The target was a cyclic nucleotide-binding domain-containing protein from a Deltaproteobacteria bacterium.

Target sequence: MTSLEQFLKTVRIFENLTEEELSHLVPLFEVRNAKTKERVIDEGDFSDLFYVIRSGHFNVTKGAKDTFITVLGAKEYFGEASLFHQVKRTAHVTANEDGQLLILHRDQFQQYLLTYPMAANRILFQMLKEVFLRLEETSNDLLLARGSFSHAETAIHRLLR

Starting minibinder sequence: MSEYTEEEARELYELMRLVREAVRRVRERGDDSDDTPRAARQLEAIIEQIERVVRSGSPEYRELFREAAQ

Predicted starting complex, target first:
């Protein structure tokens, strides 16, 4: 495996890909350098780009006052919602220091998924797990208020472990 | 050849089923106060993509998921 293939395998949504599946994915990423304080994403913009952080740290902020939400580092990603639909960005993303980004376009990702369906389902399974855990953290009472709280939660956690 | 197994297909289908149920409950509440509806839309989009990938696959690939639905 190349150095970039080894790196992408450390990213959670790609960790279960085979070496062959990674070899077809890597060429779709473009490399971009980011300078400290460079704004990579503006809240409210429409874009079809997905970003993986190769190096550096990136602040996620919201609103006109750049209210801090979180910081992302190497092996983490942002902008994944744009891989499926045209959506507005929900936050600003700004480089905290010089860094490097790997960029994937929605259309190339979509074509990859259809060309390599086994890789597609491995990626999409991990994405589903990650987004579902986020939903559970932010709205556990809402998800479980009307239903089988202990049964649903237990079953989902077993699948996700 | 592929390493994708019947077990993997069954796990994916089971997760999809559980996610669909969770999304339905979120929608029934009409939550308007946080990021919950956005996460639900993301989950729906991912499920739709999985279904599209399966429908576009070979008959053998589709059979893995038909059996997993049992």
């Amino acid at each position: 495996m190349t150095s970039l293939e080894q790196f992408l395998k450390t990213v959670r949504i790609f960790e279960n890909l085979t070496e062959e599946e990674l070899s077809h994915l890597v060429p779709l990423f473009e490399v971009r350098n980011a300078k400290t304080k460079e704004r990579v994403i503006d809240e409210g913009d429409f874009s079809d780009l997905f970003y993986v952080i190769r190096s550096g740290h990136f602040n996620v902020t919201k609103g006109a006052k750049d209210t801090f939400i979180t910081v992302l580092g190497a092996k983490e990603y942002f902008g994944e919602a744009s891989l499926f639909h045209q959506v507005k960005r929900t936050a600003h993303v700004t480089a905290n220091e010089d860094g490097q980004l790997l960029i994937l376009h929605r259309d190339q990702f979509q074509q990859y998924l259809l060309t390599y369906p086994m890789a597609a389902n491995r990626i999409l399974f991990q994405m589903l797990k990650e987004v579902f855990l986020r939903l559970e953290e932010t709205s556990n009472d809402l998800l479980l208020a009307r239903g089988s709280f202990s049964h649903a939660e237990t079953a989902i956690h077993r699948l996700l472990r | 050849m592929s390493e994708y197994t019947e077990e993997e297909a069954r796990e994916l289908y089971e997760l999809m089923r559980l996610v669909r149920e969770a999304v339905r409950r979120v929608r029934e509440r009409g939550d308007d106060s946080d990021d919950t509806p956005r996460a639900a839309r993301q989950l729906e989009a991912i499920i739709e993509q999985i279904e599209r990938v399966v429908r576009s696959g070979s008959p053998e690939y589709r059979e893995l998921f038909r059996e997993a639905a049992q």

Every structure and binding outcome here was computed, and none was measured.

Design 1 introduced Q42Y in the binder's second helix, where Gln42 rested against target Ala81. The change was predicted to hurt binding badly. The complex could not be modelled with confidence, perhaps because a rigid aromatic ring fitted less easily than flexible glutamine. The starting sequence remained the working design.

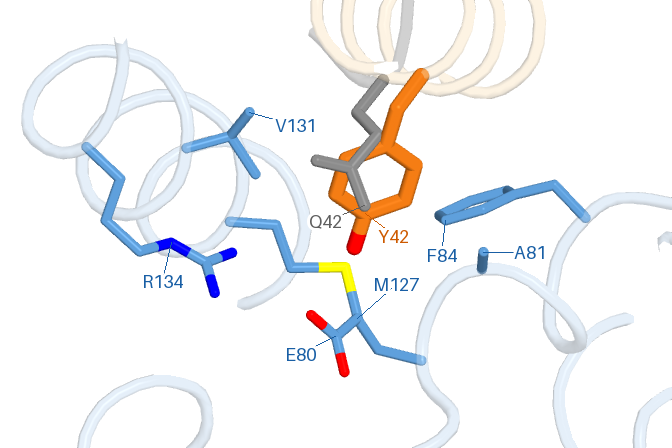
Q42Y near target Ala81, Phe84 and Arg134, with the old side chain gray, the new one orange and target residues blue. Throughout, dashed lines are the polar contacts of just the one model drawn; some don't hold up in repeat predictions, and the text doesn't count them.

Design 2 tried S2T in the N-terminal loop, where Ser2 only grazed target Met118. The result was likely a far poorer binder than the working design. No reliable placement emerged, and such a faint contact did not explain the effect of one added methyl group.

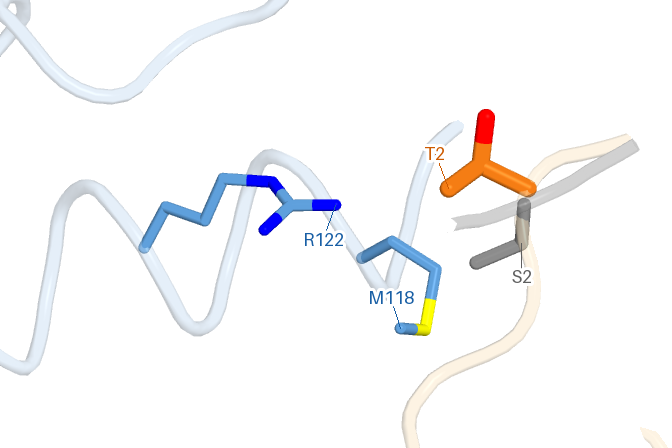
S2T beside target Met118 and Arg122.

Design 3 combined L15W/V53R. Leu15, in the first helix, lay against target Phe125, Leu128 and Lys129, while Val53, in the second, met target Leu113, Pro117 and Ala120. With these substitutions, the binder likely ranked far below the working design. Its position became uncertain. Tryptophan may have crowded one site, or arginine brought charge into a nonpolar patch, but neither was tested alone.

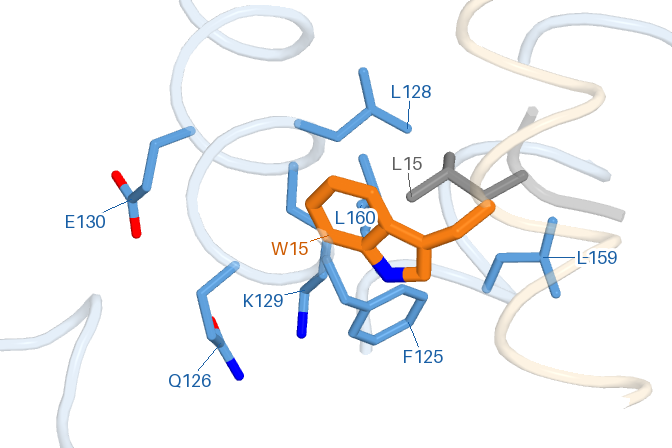
L15W near target Phe125, Leu128 and Lys129, with the variant overlaid on the earlier pose.

Design 4 carried S2L/L12F, altering the serine near target Met118 and a first-helix leucine that contacted target Asn121 and Phe125. The pair was predicted to weaken binding sharply. Both side chains grew, but without a dependable model the loss could not be assigned to either.

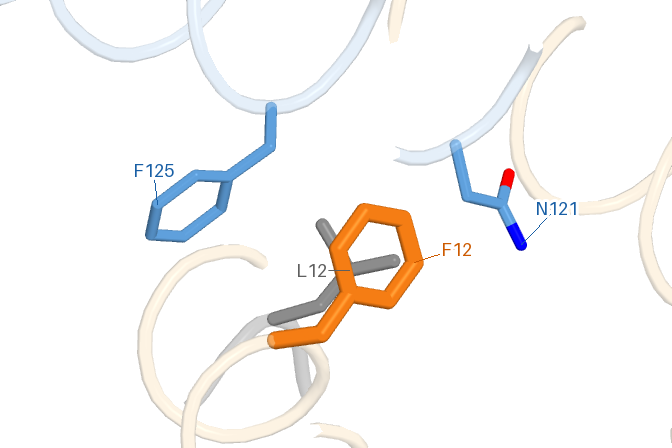
L12F beside target Asn121 and Phe125, with the variant overlaid on the earlier pose.

Design 5 made Q42Y/L43Y. Gln42 adjoined target Ala81, and Leu43 sat among target Val131, Phe132 and Leu135. This was likely a much poorer binder than the working design, with no trustworthy pose. Q42Y had done the same alone, so the result said little about tyrosine at position 43.

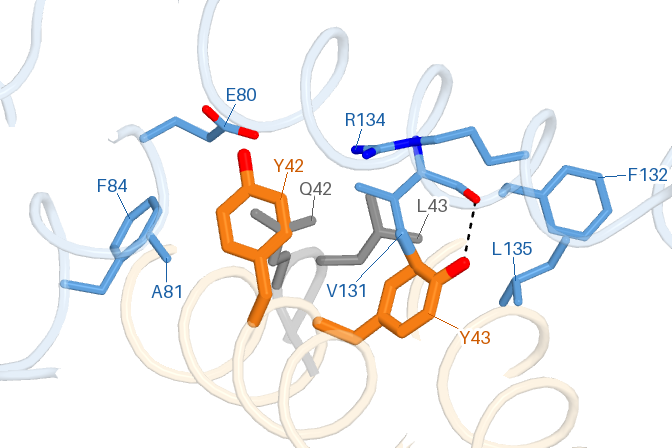
Q42Y/L43Y among target Ala81, Val131, Phe132 and Leu135.

Design 6 tested V26I, at a first-helix valine with no consistent target contact. With V26I, the binder likely fell well below the working design. The model lost its confidence in the interface, for reasons the contacts did not reveal.

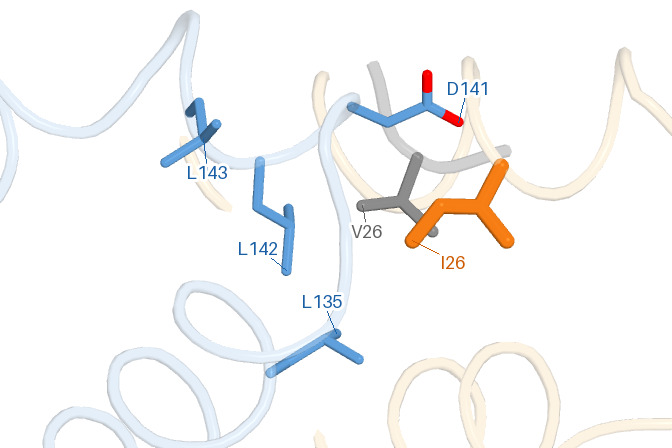
V26I near target Leu135, Asp141, Leu142 and Leu143.

Design 7 introduced L18A in the first helix, where Leu18 brushed target Ala155. The change was predicted to hurt binding severely, and no convincing complex formed. Shortening leucine may have removed nonpolar support within the binder or at the edge of the interface.

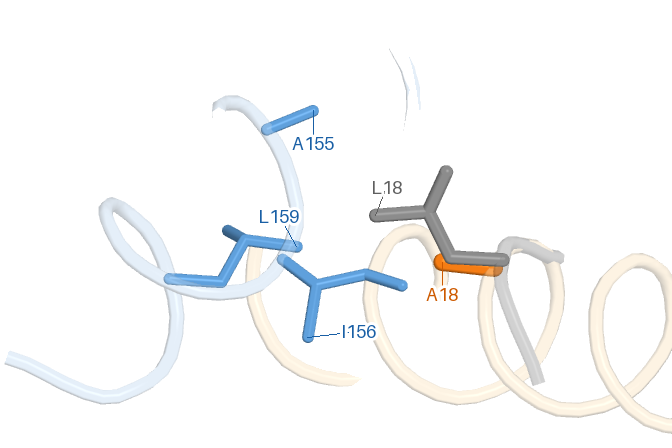
L18A near target Ala155, Ile156 and Leu159, with the variant overlaid on the earlier pose.

Design 8 made R29K, replacing a first-helix arginine that leaned on target Leu143. It was likely a far weaker binder than the working design. Lys29 formed a salt bridge with target Asp141 instead, and binder Leu43 lost contact with target Leu135. An exposed ion pair competes with water and may have been a poor exchange for arginine's packing against leucine.

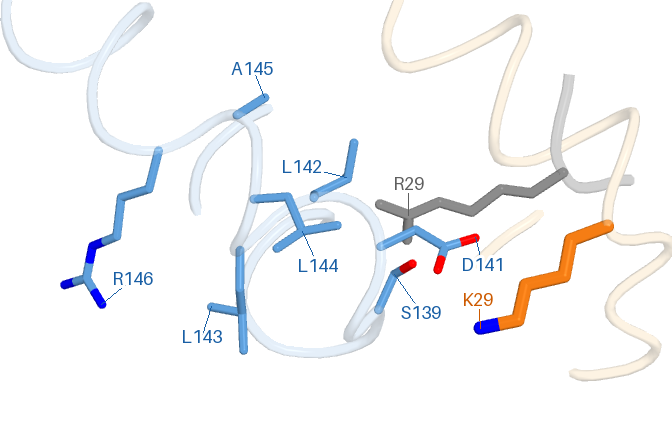
R29K near target Asp141, Leu142 and Leu143.

Design 9 placed Q42K at the glutamine beside target Ala81. With Q42K, the binder likely ranked below the working design. Lys42 formed a salt bridge with target Glu80 and touched Val131, but also approached the target's positively charged Arg134. Binder Leu43 again lost target Leu135. Repulsion may have offset the new bridge, which, together with the tyrosine result, suggested that a neutral, flexible side chain suited this site.

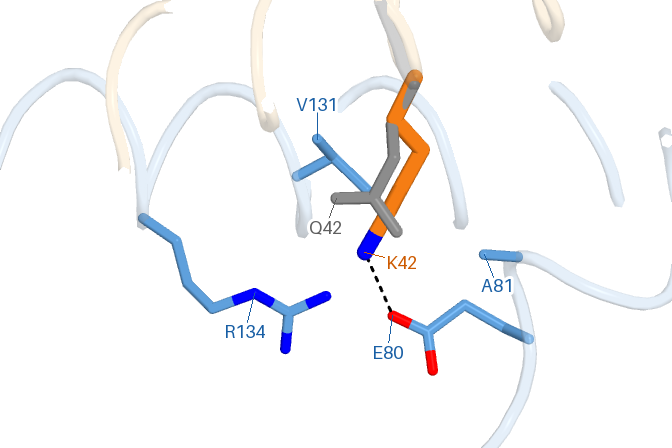
Q42K among target Glu80, Ala81, Val131 and Arg134.

Design 10 combined S2F/V53W. Ser2 skimmed target Met118, and Val53 nestled against target Leu113, Pro117 and Ala120. The changes were predicted to hurt binding greatly, leaving the pose unresolved. Tryptophan, like arginine, may have been too large for position 53, though both had come with another substitution.

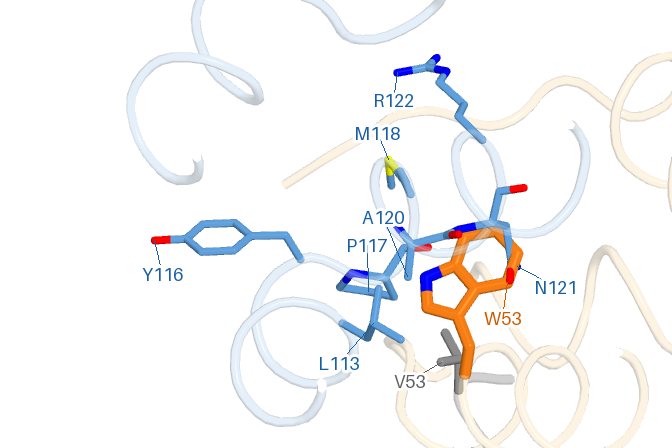
V53W near target Leu113, Pro117 and Ala120, with the variant overlaid on the earlier pose.

Design 11 paired S2A/R52S, changing the serine near target Met118 and a second-helix arginine that lay along target Leu114. The outcome was likely a far poorer binder than the working design, again without a reliable complex. Serine would lack arginine's reach toward Leu114, but its effect could not be separated from that of S2A.

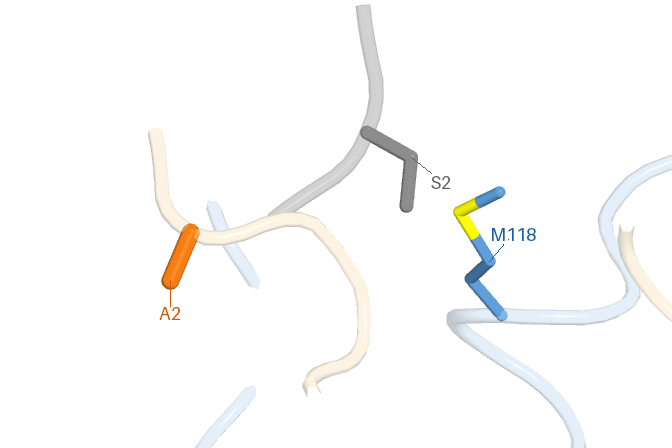
S2A beside target Met118, with the variant overlaid on the earlier pose.

Design 12 tested S2F alone at the marginal contact with target Met118. With S2F, the binder likely ranked far below the working design and had no settled position. This substitution was therefore enough to account for design 10, leaving the effect of V53W unknown.

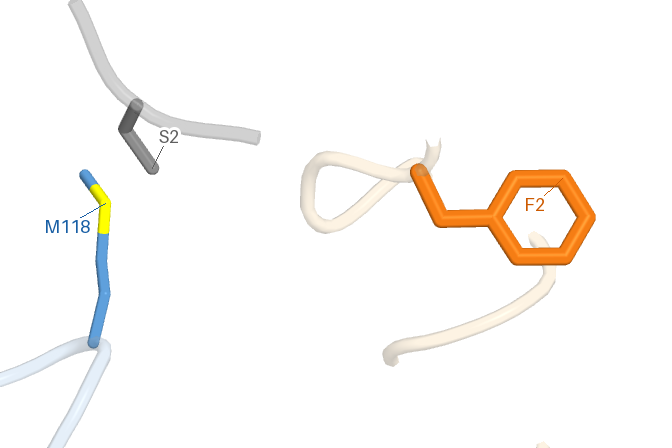
S2F beside target Met118, with the variant overlaid on the earlier pose.

Design 13 tried S2Y at the same serine bordering target Met118. The change was predicted to hurt binding heavily, and the interface was again uncertain. Every design replacing Ser2 had fared this way, whether the new residue was small or large, so crowding alone was an unlikely cause. The contacts offered no explanation.

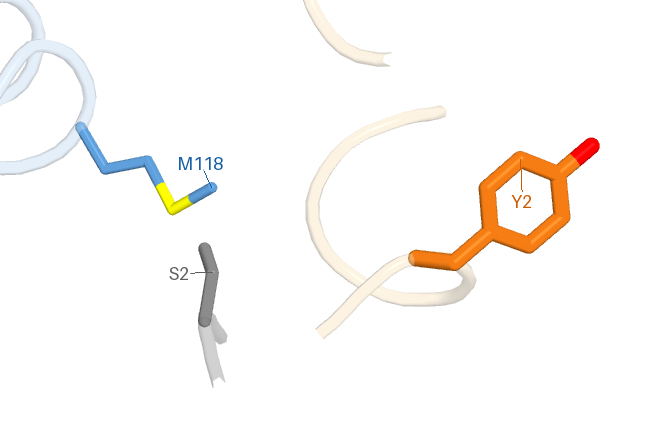
S2Y beside target Met118, with the variant overlaid on the earlier pose.

Design 14 carried M16Y/R25W in the first helix. Met16 lightly touched target Leu128, and Arg25 made glancing contact with target Leu143, Gly147 and Ser148. This was likely a much weaker binder than the working design. Tyr16 found no stable partner, while Trp25 met target Phe132, Leu144 and Ala145 and hydrogen-bonded to Ser148. The pose shifted and some contacts formed elsewhere, but binder Tyr4 lost target Met118 and Asn121, and binder Leu12 lost target Phe125. Accommodating the new rings may have cost more established packing than it added.

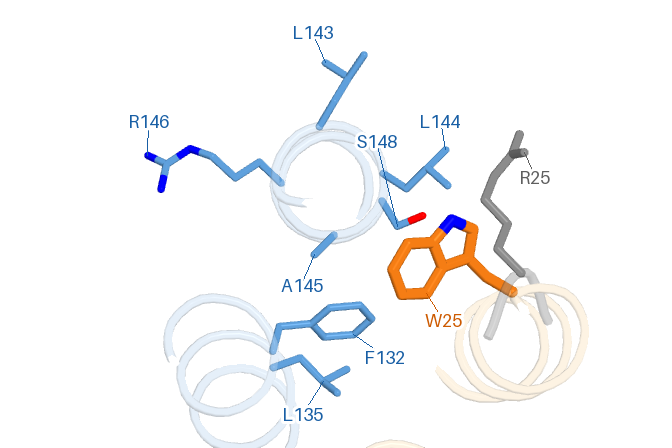
R25W near target Phe132, Leu144, Ala145 and Ser148.

Design 15 introduced V19S in the first helix, where Val19 pressed against target Leu128 and Phe132. With V19S, the binder likely ranked above the working design. Ser19 only grazed those residues, and binder Leu43 lost target Leu135, so that loss alone probably had not decided designs 8 and 9. The contacts did not explain the gain, although a smaller side chain might have eased a tight fit. V19S was carried into the working design.

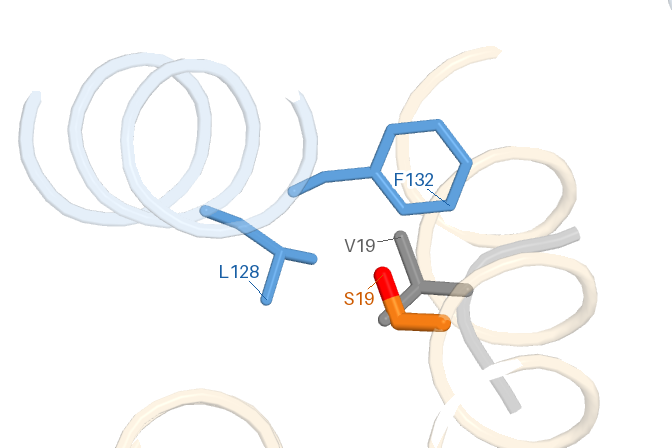
V19S beside target Leu128 and Phe132.

Design 16 added Y4M/T36L. Tyr4, in the N-terminal loop, covered target Met118, Asn121 and Arg122, and Thr36, in the second helix, touched target Leu135. The pair was predicted to be roughly neutral for binding. Met4 kept Met118 and Asn121 but not Arg122, and Leu36 reached target Thr138 and Ser139 instead of Leu135. Binder Ala45 gained target His85, while binder Leu43 lost target Leu128. Gains and losses may have cancelled, and neither substitution was kept.

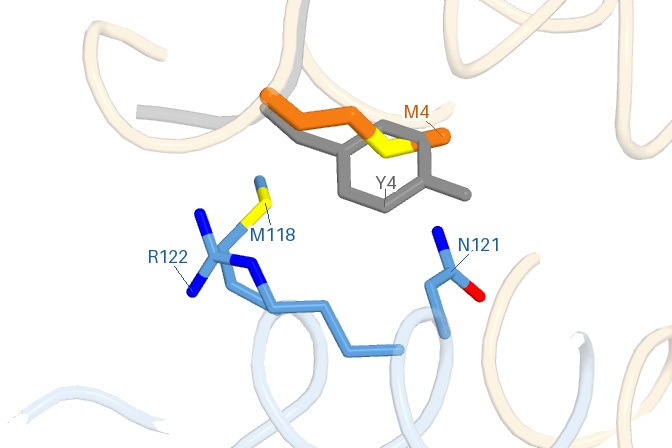
Y4M beside target Met118, Asn121 and Arg122.

Design 17 made E11R/L43I. Glu11, in the first helix, contacted target Leu159, while Leu43 now met target Leu128, Val131 and Phe132. The result was likely a better binder than the working design. Arg11 kept Leu159, hydrogen-bonded to its backbone and extended to target Phe125. Ile43 kept Leu128 and Val131 and exchanged Phe132 for Leu135. Elsewhere, binder Leu18 settled against target Ala155, binder Ile47 met target Leu128, and binder Arg25 formed a salt bridge with target Glu136. Arginine's reach and hydrogen-bond donors, isoleucine's different branching, or both may have improved the fit. Both substitutions joined V19S in the working design.

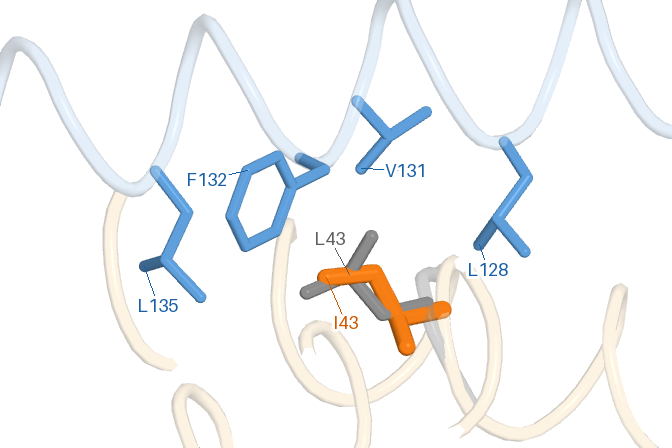
L43I among target Leu128, Val131, Phe132 and Leu135.

Design 18 tested S19D at the serine lying just within reach of target Leu128 and Phe132. With S19D, the binder likely ranked far below the working design. The pose shifted, and Asp19 instead met target Ala145, Ser148 and Phe149, hydrogen-bonding to Ser148. Binder Ile50 gained target Phe125, but binder Tyr4 lost target Asn121 and Arg122, and binder Glu8 lost its salt bridge to Arg122. The original nonpolar surroundings probably tolerated a small neutral hydroxyl much better than a carboxylate, which is costly to remove from water.

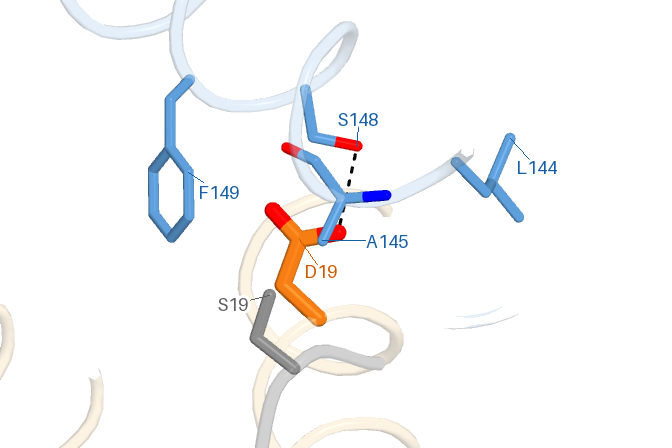
S19D near target Ala145, Ser148 and Phe149, with the earlier binder overlaid on the new pose.

Design 19 applied L12F to the leucine facing target Asn121 and Phe125. The change was predicted to hurt binding. Phe12 kept both partners and added target Leu124, and binder Tyr61 gained packing against target Asn121. However, binder Tyr4 and Glu8 both lost target Arg122, and binder Arg11 lost its hydrogen bond to target Leu159. The larger ring may have displaced its neighbours, consistent with design 4, and Leu12 was retained.

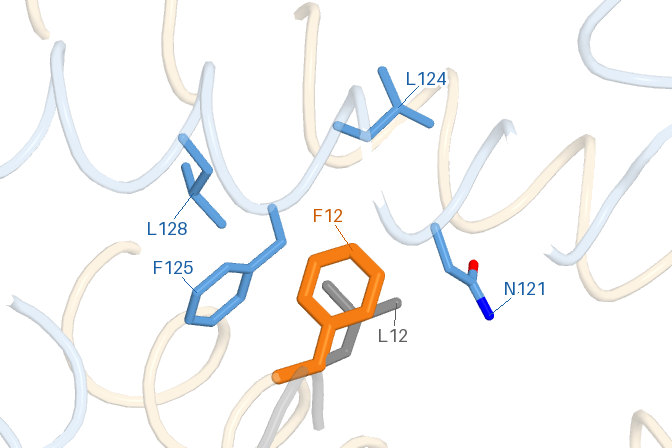
L12F among target Asn121, Leu124, Phe125 and Leu128.

The best overall was design 17, carrying E11R/V19S/L43I. It had a confidently modelled interface and was predicted to bind far better than the starting design.

Final sequence: MSEYTEEEARRLYELMRLSREAVRRVRERGDDSDDTPRAARQIEAIIEQIERVVRSGSPEYRELFREAAQ

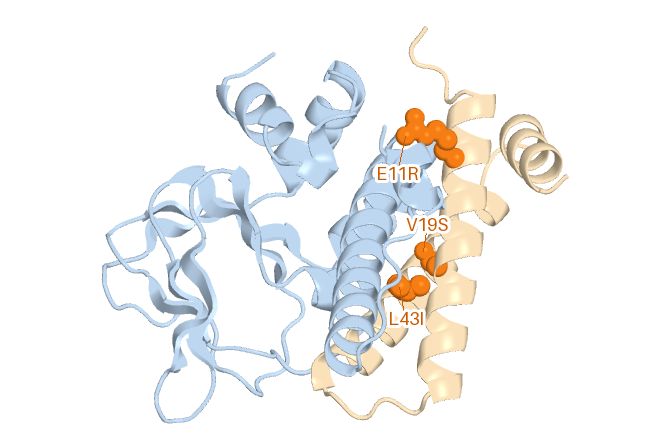
The final complex, with the target pale blue, the binder pale orange and side chains that differ from the start shown as orange spheres.

The predictions favored moderately sized nonpolar side chains along the target helix bearing Leu124, Phe125, Leu128, Val131, Phe132 and Leu135. Binder Leu12, Leu15, Leu18, Ala22 and Val26 covered this surface from the first helix, and Ala39, Ile43, Ile46, Ile47 and Ile50 from the second. Binder Gln49, Arg52 and Val53 extended the interface toward target Leu113, Leu114 and Pro117. Many of these positions were never varied alone, so their importance was inferred from contacts.

Around that core, the models favored specific polar pairings: binder Glu8 with target Arg122, supported by binder Tyr4; binder Arg11 with the backbone of target Leu159; binder Arg25 with target Glu136; binder Gln42 with target Arg134; and binder Tyr61 with target Asn121 and the Pro117 backbone. Position 19 did best with small, uncharged serine.

The predictions disfavored added aromatic bulk at binder positions 12 and 42, negative charge at 19, and lysine at 29 or 42. They also favored leaving Ser2, Leu18 and Val26 unchanged, despite their faint or absent starting contacts. A new salt bridge or extra packing was no assurance of better predicted binding, especially when existing contacts were lost along with it.